Designing a nanobody against a Mycolicibacterium anti-sigma factor antagonist

How can a binder cover a patch of greasy side chains while also satisfying the charges around it? Burying leucines is favorable, but taking water away from a glutamate or an arginine has a cost. That problem arises on our target, an anti-sigma factor antagonist from Mycolicibacterium, where a largely helical site mixes both kinds of residue.

Target sequence: MPRDLLTTRVRRLAGDITVLSVDGEIDLATAGILDAAVADATATASHAVVVDLTGVDFMGSAGLRILAQTHERLVPTTFVVVTDRAATRRPIEVTGLTELFSTFATLDAALAAVRRDPDDS

Starting nanobody: QVQLVESGGGLVRTGGSLRLSCAASGSTFPIKILKWYRQAPGLQREWIATILRTGAAFYASSVEGRFTGSRENEETVYLYLNNLEPEDTAVYYCEVRFVGSNVSYWGQGTQVTVSS

A model of the two together, with the target as the first chain:
Amino acid sequence: MPRDLLTTRVRRLAGDITVLSVDGEIDLATAGILDAAVADATATASHAVVVDLTGVDFMGSAGLRILAQTHERLVPTTFVVVTDRAATRRPIEVTGLTELFSTFATLDAALAAVRRDPDDS
Amino acid sequence: QVQLVESGGGLVRTGGSLRLSCAASGSTFPIKILKWYRQAPGLQREWIATILRTGAAFYASSVEGRFTGSRENEETVYLYLNNLEPEDTAVYYCEVRFVGSNVSYWGQGTQVTVSS
């Protein structure tokens, strides 16, 4: 049966927030797909970028590299990651990437943390 | 008083190697995050490496495979520059954050010059 390698979806939300949702496995074979998706999602400046990994079943070192590189390219733009499953949460924790960017267990928590001050205009 | 001492820059030929160091003193806390940046003449400062307290290291695509960052100890981090090219000519800076704070400290920079 055919198997999806990695799929991504981009949403542009109110408050100038970009959400990139990722589903599948992140490894050497799919890293190029993720890299292109992140580049496309962040080509337009945003107040904040959220990468939602809740649909990711496996993340190898290529995924960790892309997250770190994306964070650094976006500084000082707010960059946060949604991760709950051990397959993504544990690698992020053991490398210490939580020192670079905030992580949240749910998309709703991430969105609450990155929303703009409502007194804009 | 926190002080960052950078060293290891110099003039090398294409294909040569250097070891840069960033050593912190005067802090009661260990280095949490150390980042390396470089700035070539006429260009914006470029992030090149991040070395975390865990020893995990991440690199910009332009240097991945050629540069290696490693922690020597809680106060000193190295950046090994291998297979240097003229495009690597720049002033290299370290940025340090210590455990318990998000304040960034910067070194003065060390010049790396790669001749053809």

The structures here are models, so every effect on binding is a prediction rather than a measurement. Numbering runs sequentially along each chain, without an antibody numbering scheme.

At the start, the nanobody's CDR2 loop lies across the target's Leu64, Ala68, Leu97 and Leu100 and reaches Thr95 and Gly96. CDR1 meets the target's Glu72 and Glu99, while framework residues contact its Arg65, Gln69 and Glu72. Each variant is made from the best design so far and compared with it.

1. Is F58V, in CDR2, a gain-of-affinity substitution? Prediction: No, it sharply reduces affinity. The binder's Phe58 spans the target's Leu64, Arg65, Ala68 and Leu97. Valine keeps Arg65 and Ala68 but reaches neither leucine. It is still nonpolar, so the likely problem is that it is too short to cover the patch.

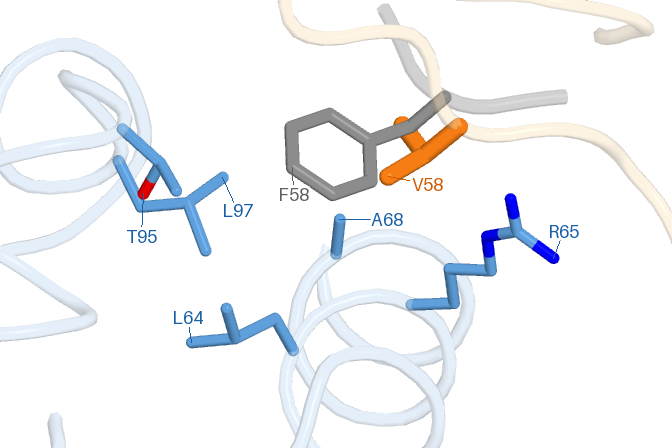
F58V beside target Leu64, Arg65, Ala68 and Leu97, with the old side chain in gray, the new one in orange and target residues in blue. Each close-up shows one of several predicted models, with close polar atoms joined by dashes; the text follows the consensus of the predictions, so the two can differ.

2. Does I33V, in CDR1, retain, exceed or fall short of the binding of the best design so far? Prediction: It roughly retains it. The binder's Ile33 touches the target's Glu99 and Leu100, while valine, a carbon smaller, touches only Leu100. The lost contact apparently contributes little. With nothing gained, isoleucine stays.

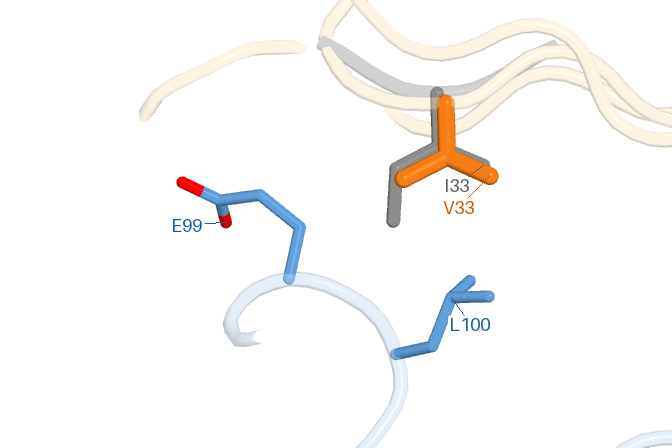
I33V with target Glu99 and Leu100.

3. Is the variant combining L52Y and F58E, both in CDR2, worth pursuing for binding? Prediction: No, it binds far worse. The binder's Leu52 normally rests against the target's Gly96, Leu97 and Leu100, but this variant cannot be placed reliably. Tyrosine may crowd that spot, and glutamate would bring a charge to the leucines that Phe58 covers. Either edit could be responsible.

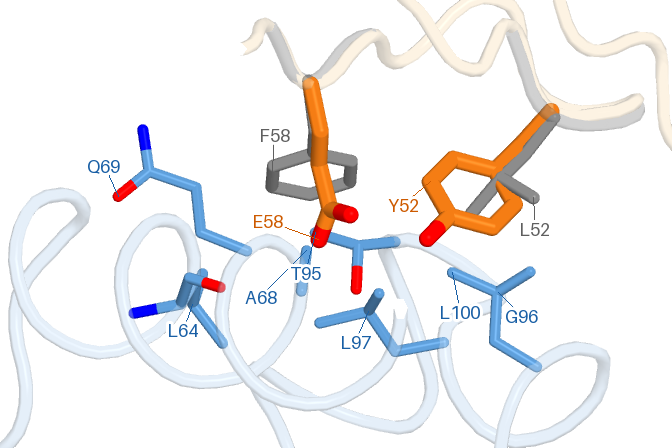
L52Y and F58E laid onto the earlier design's pose, near target Leu64, Ala68, Gly96, Leu97 and Leu100.

4. Do L52E and F58I together raise affinity? Prediction: No, they lower it greatly. Again there is no dependable model of the complex. The original binder residues both touch the target's Leu97, so the pair plausibly disturbs one continuous nonpolar surface, adding a charge on one side and removing a broad ring on the other.

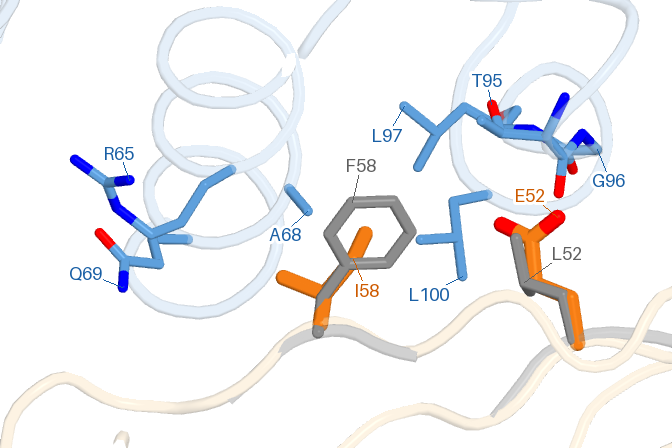
L52E and F58I superimposed on the earlier design's pose, near target Arg65, Ala68, Gly96, Leu97 and Leu100.

5. How does the CDR2 pair T54R and Y59K compare with the best design so far? Prediction: It falls far short. The binder's Thr54 sits against the target's Thr95 and hydrogen-bonds to its backbone, whereas arginine only grazes the target's Val94. Binder Lys59 keeps the backbone hydrogen bond that Tyr59 makes to target Gln69, but the salt bridge from binder Glu64 to target Arg65 disappears. Losing the hold on Thr95 is a plausible cause, though the edits are not separated.

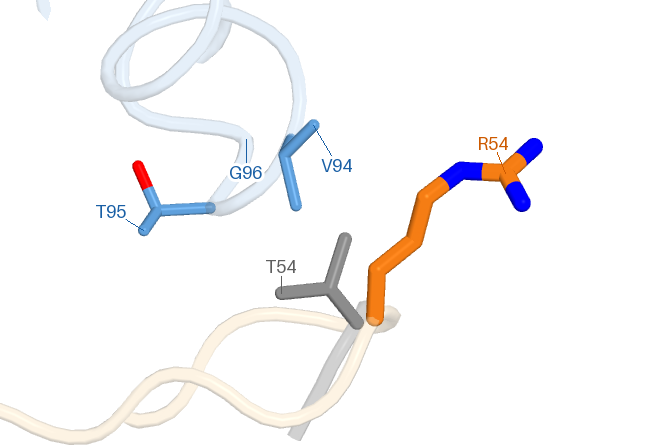
T54R with target Val94, Thr95 and Gly96.

6. Is T54A with F58Y worth pursuing? Prediction: No, it binds worse. Alanine has no hydroxyl to bond with the target's Thr95 backbone, and it merely brushes Val94 and Thr95. The binder's Tyr58 keeps the target's Arg65, Ala68 and Leu97 but loses Leu64. Both positions give something up, and both may contribute.

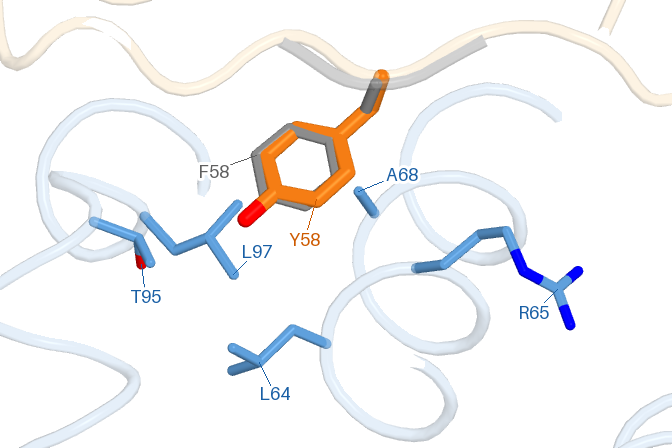
F58Y with target Leu64, Arg65, Ala68, Thr95 and Leu97.

7. Do K32R, in CDR1, and Y59M, in CDR2, bring a gain in affinity? Prediction: Yes, affinity improves. The binder's Lys32 touches the target's Glu99 without forming a salt bridge. Arginine, with its longer reach and broad charged tip, does form one. Binder Met59 preserves the bond to target Gln69, which uses the binder's backbone and needs no particular side chain. The new bridge is an attractive explanation, but methionine may also help. Both edits are carried forward.

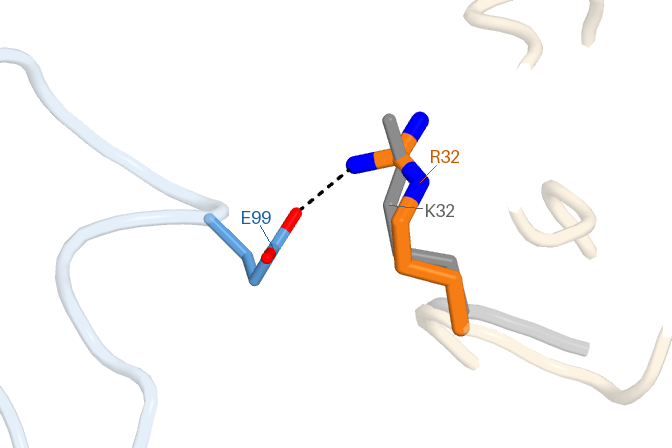
K32R with target Glu99.

8. Does L52D retain, exceed or fall short of the binding of the best design so far? Prediction: It falls far short, and its position on the target becomes uncertain. This time the edit stands alone. Aspartate branches much as leucine does, but it would put a carboxylate against the target's Gly96, Leu97 and Leu100. That nonpolar surface probably cannot repay the cost of stripping water from the charge.

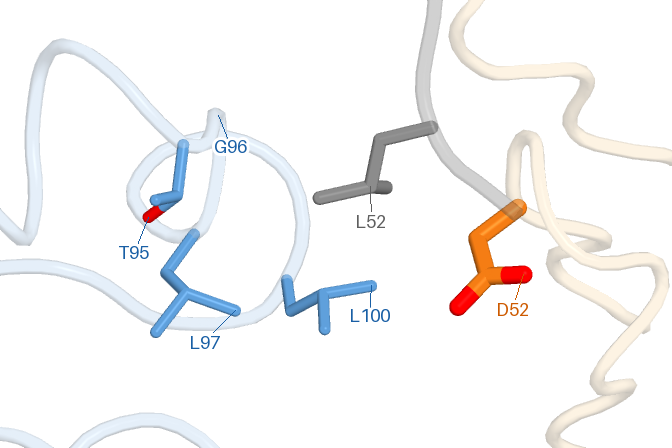
L52D with target Thr95, Gly96, Leu97 and Leu100.

9. Is L52T with T54H worth pursuing for binding? Prediction: No, it binds worse. The binder's Thr52 takes over the hydrogen bond to the target's Thr95 backbone and touches Thr95 and Gly96. Binder His54 lies along target Val94, Thr95 and Gly96, and binder Phe58 also reaches Thr95. Yet position 52 no longer meets the target's Leu97 or Leu100, which suggests that the new contacts cannot replace the lost nonpolar burial.

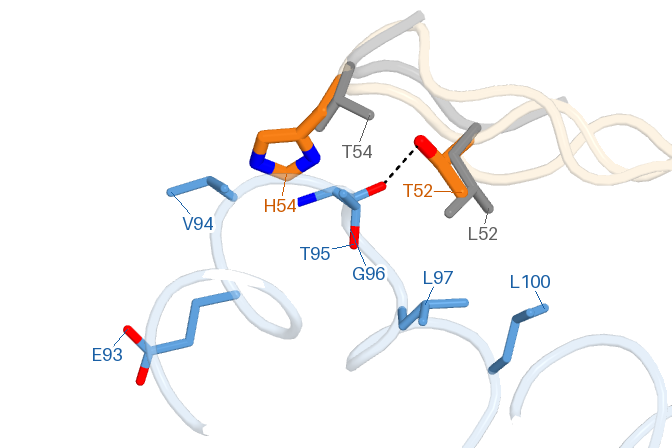
L52T and T54H with target Val94, Thr95, Gly96, Leu97 and Leu100.

10. Does T54S with F58Y increase affinity? Prediction: No, it reduces affinity. Serine keeps both the contact and the backbone hydrogen bond with the target's Thr95, and tyrosine meets the target's Leu64, Arg65, Ala68 and Leu97. The contacts therefore do not explain the loss. Threonine's methyl may matter, or tyrosine's hydroxyl may be costly beside the leucines.

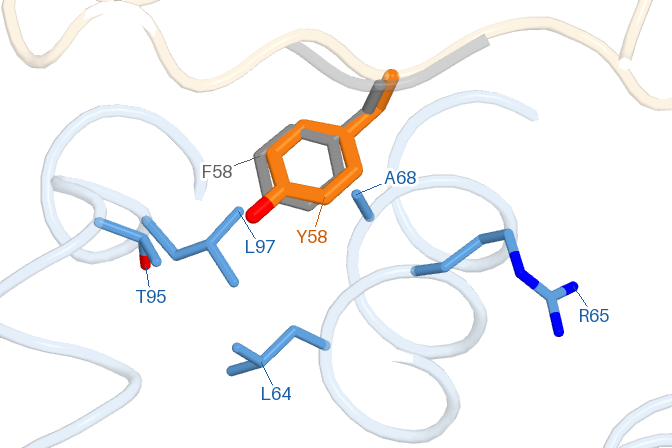
F58Y among target Leu64, Arg65, Ala68, Thr95 and Leu97.

11. Where does L52N with F58L stand against the best design so far? Prediction: It falls far short. No trustworthy binding arrangement emerges, so we can only reason from the old contacts. Asparagine is neutral, but its amide wants hydrogen bonds that the side chains of the target's Leu97 and Leu100 cannot supply. Leucine at binder position 58 also offers less surface than a ring.

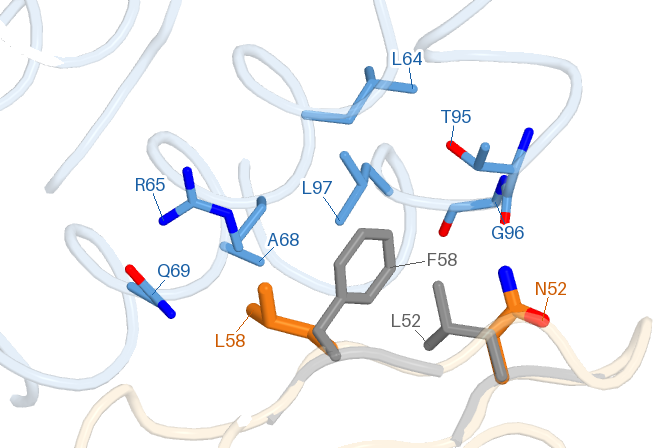
L52N and F58L laid onto the earlier design's pose, near target Leu64, Arg65, Ala68, Gly96 and Leu97.

12. Is L52N worth pursuing in combination with T54H? Prediction: No, the variant binds far worse, with no reliable placement. The binder keeps Phe58, but it replaces both the leucine facing the target's Leu97 and Leu100 and the threonine bonded to its Thr95. Histidine appears in the milder loss of variant 9, hinting that asparagine suits position 52 even less than threonine does.

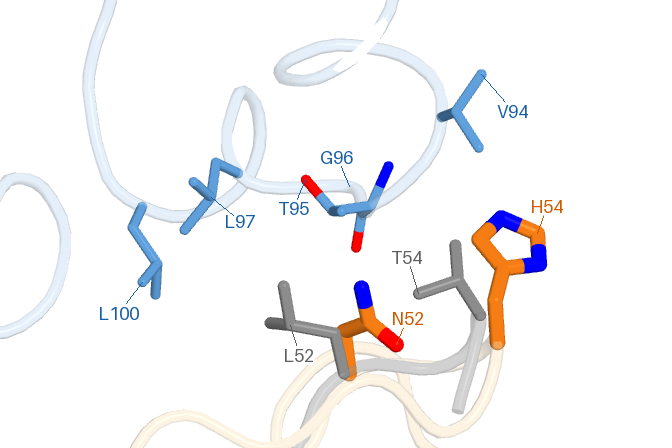
L52N and T54H superimposed on the earlier design's pose, near target Val94, Thr95, Gly96, Leu97 and Leu100.

13. Is T50V, in CDR2, a gain-of-affinity substitution? Prediction: Yes, affinity improves. The binder's Thr50 hydrogen-bonds to the target's Glu72 and touches its Leu100. Valine has nearly the same shape, with a methyl replacing the hydroxyl, so it gives up the bond and keeps the leucine contact. Why might that help? A hydrogen bond must repay the loss of water from both partners, and Glu72 already has the binder's Lys35. A fully nonpolar neighbor probably suits Leu100 better. Val50 joins Arg32 and Met59 in the best design so far.

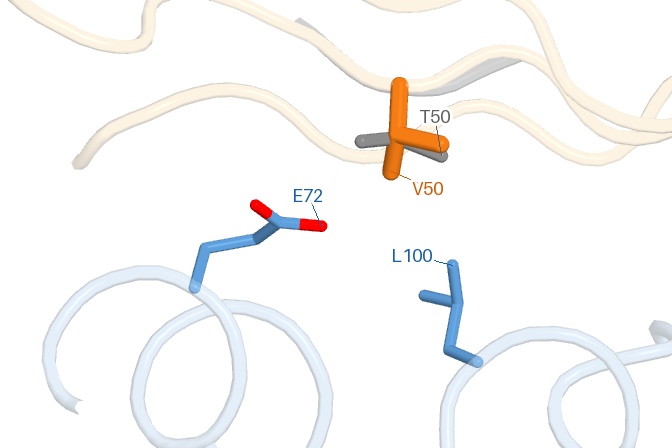
T50V with target Glu72 and Leu100.

14. Does the CDR2 pair L52K and A56G retain, exceed or fall short of that design's binding? Prediction: It falls far short, and the model cannot settle on a complex. Lysine would bring a positive charge to the target's Leu97 and Leu100, so reversing the sign tried earlier offers no evident rescue. Glycine removes the methyl with which binder Ala56 touches target Thr95, and it may also loosen the loop.

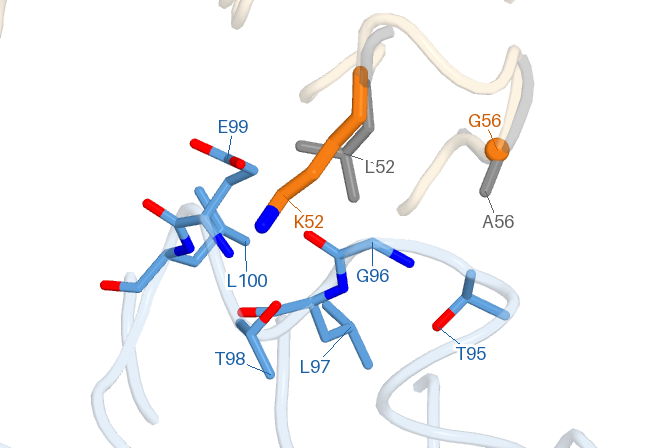
L52K and A56G laid onto the earlier design's pose, near target Thr95, Gly96, Leu97, Glu99 and Leu100.

15. Is K35H, in CDR1, worth pursuing together with T54Y? Prediction: No, the variant binds far worse. The binder's Lys35 forms a salt bridge with the target's Glu72, while histidine, shorter and mostly uncharged, makes only a hydrogen bond. Binder Tyr54 loses the bond to target Thr95 and just skims Val94. Two polar anchors appear to weaken at once, and we cannot divide the blame.

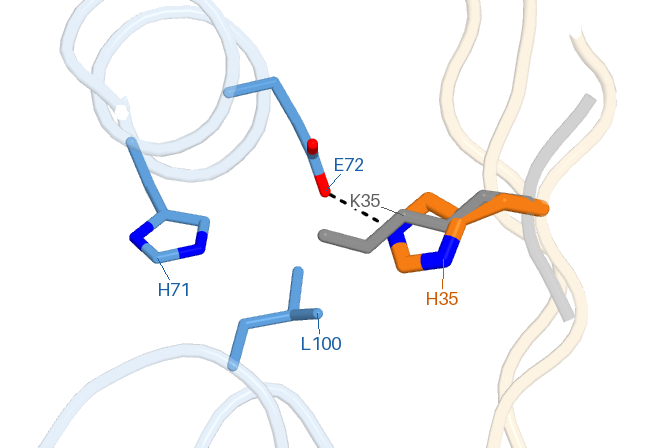
K35H with target His71, Glu72 and Leu100.

16. Does F58G improve affinity? Prediction: No, it greatly reduces affinity. In the best design so far, the binder's Phe58 touches the target's Thr95 as well as Leu64, Arg65, Ala68 and Leu97. Glycine has no side chain to cover any of them, and the variant finds no convincing position. The result supports the idea that this patch needs bulk.

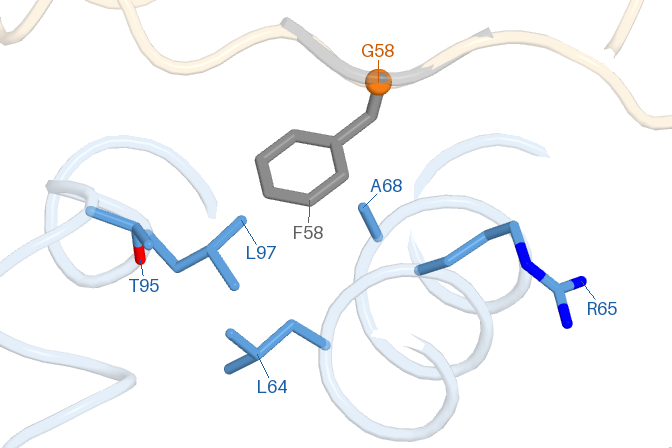
F58G laid onto the earlier design's pose, near target Leu64, Arg65, Ala68, Thr95 and Leu97.

17. How does L52D with T54L measure up to the best design so far? Prediction: It falls far short, and the complex cannot be modeled with confidence. Aspartate again replaces the leucine facing the target's Leu97 and Leu100, a change that causes a large predicted loss by itself. Leucine at binder position 54 has no hydroxyl for the target's Thr95 backbone, and it evidently does not compensate.

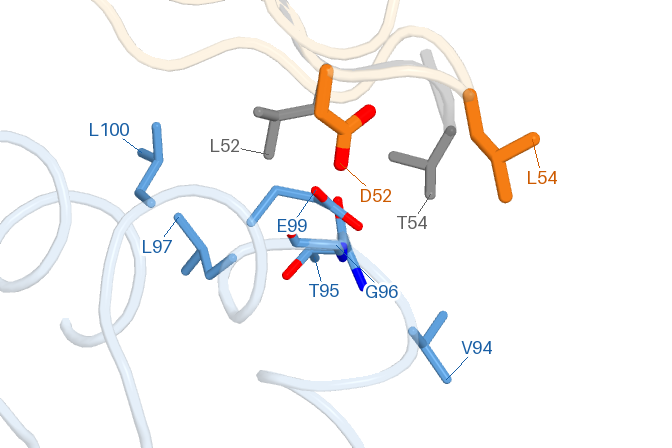
L52D and T54L superimposed on the earlier design's pose, near target Val94, Thr95, Gly96, Leu97 and Leu100.

18. Is F58L on its own worth pursuing for binding? Prediction: No, it binds far worse. Leucine keeps the target's Leu64, Ala68 and Leu97 but loses Arg65 and Thr95. The rest of the interface shifts too. Binder Met59 loses its backbone bond to target Gln69 as binder Ser61 gains one, binder Tyr37 bonds to target Glu72, and binder Trp47 reaches target Ala68. Since touching both leucines is not enough, the ring's breadth and flatness probably help seat the whole loop.

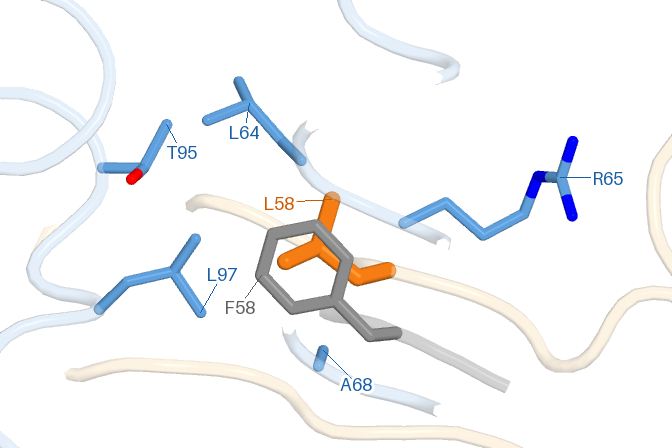
F58L with target Leu64, Arg65, Ala68, Thr95 and Leu97.

The best design overall is variant 13, carrying K32R, T50V and Y59M. It is predicted to bind better than the starting nanobody, and its interface is modeled with confidence.

Final nanobody: QVQLVESGGGLVRTGGSLRLSCAASGSTFPIRILKWYRQAPGLQREWIAVILRTGAAFMASSVEGRFTGSRENEETVYLYLNNLEPEDTAVYYCEVRFVGSNVSYWGQGTQVTVSS

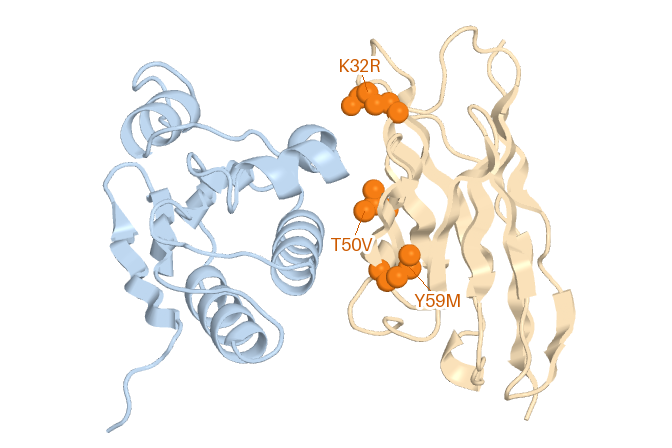
The whole final complex, with the target in pale blue, the binder in pale orange and the side chains that differ from the start as orange spheres.

So what does this target want from a binder? Above all, the predictions favor a nonpolar center in CDR2: Phe58 spread across the target's Leu64, Arg65, Ala68, Thr95 and Leu97, Leu52 against its Gly96, Leu97 and Leu100, and Val50 beside its Leu100. Binder position 33 accepts either isoleucine or valine.

Around that center, the predictions favor positive charges at binder Arg32 and Lys35, paired with target Glu99 and Glu72 respectively, and the small hydroxyl-bearing Thr54 at the target's Thr95 backbone. These preferences are less certain, because none of those positions is edited alone. Binder Met59 meets target Gln69 through its backbone, so the side chain it needs remains an open question.

The predictions argue against charged or polar residues at binder position 52, against smaller replacements for the ring at 58, and against keeping a hydrogen bond for its own sake where a nonpolar group fits better.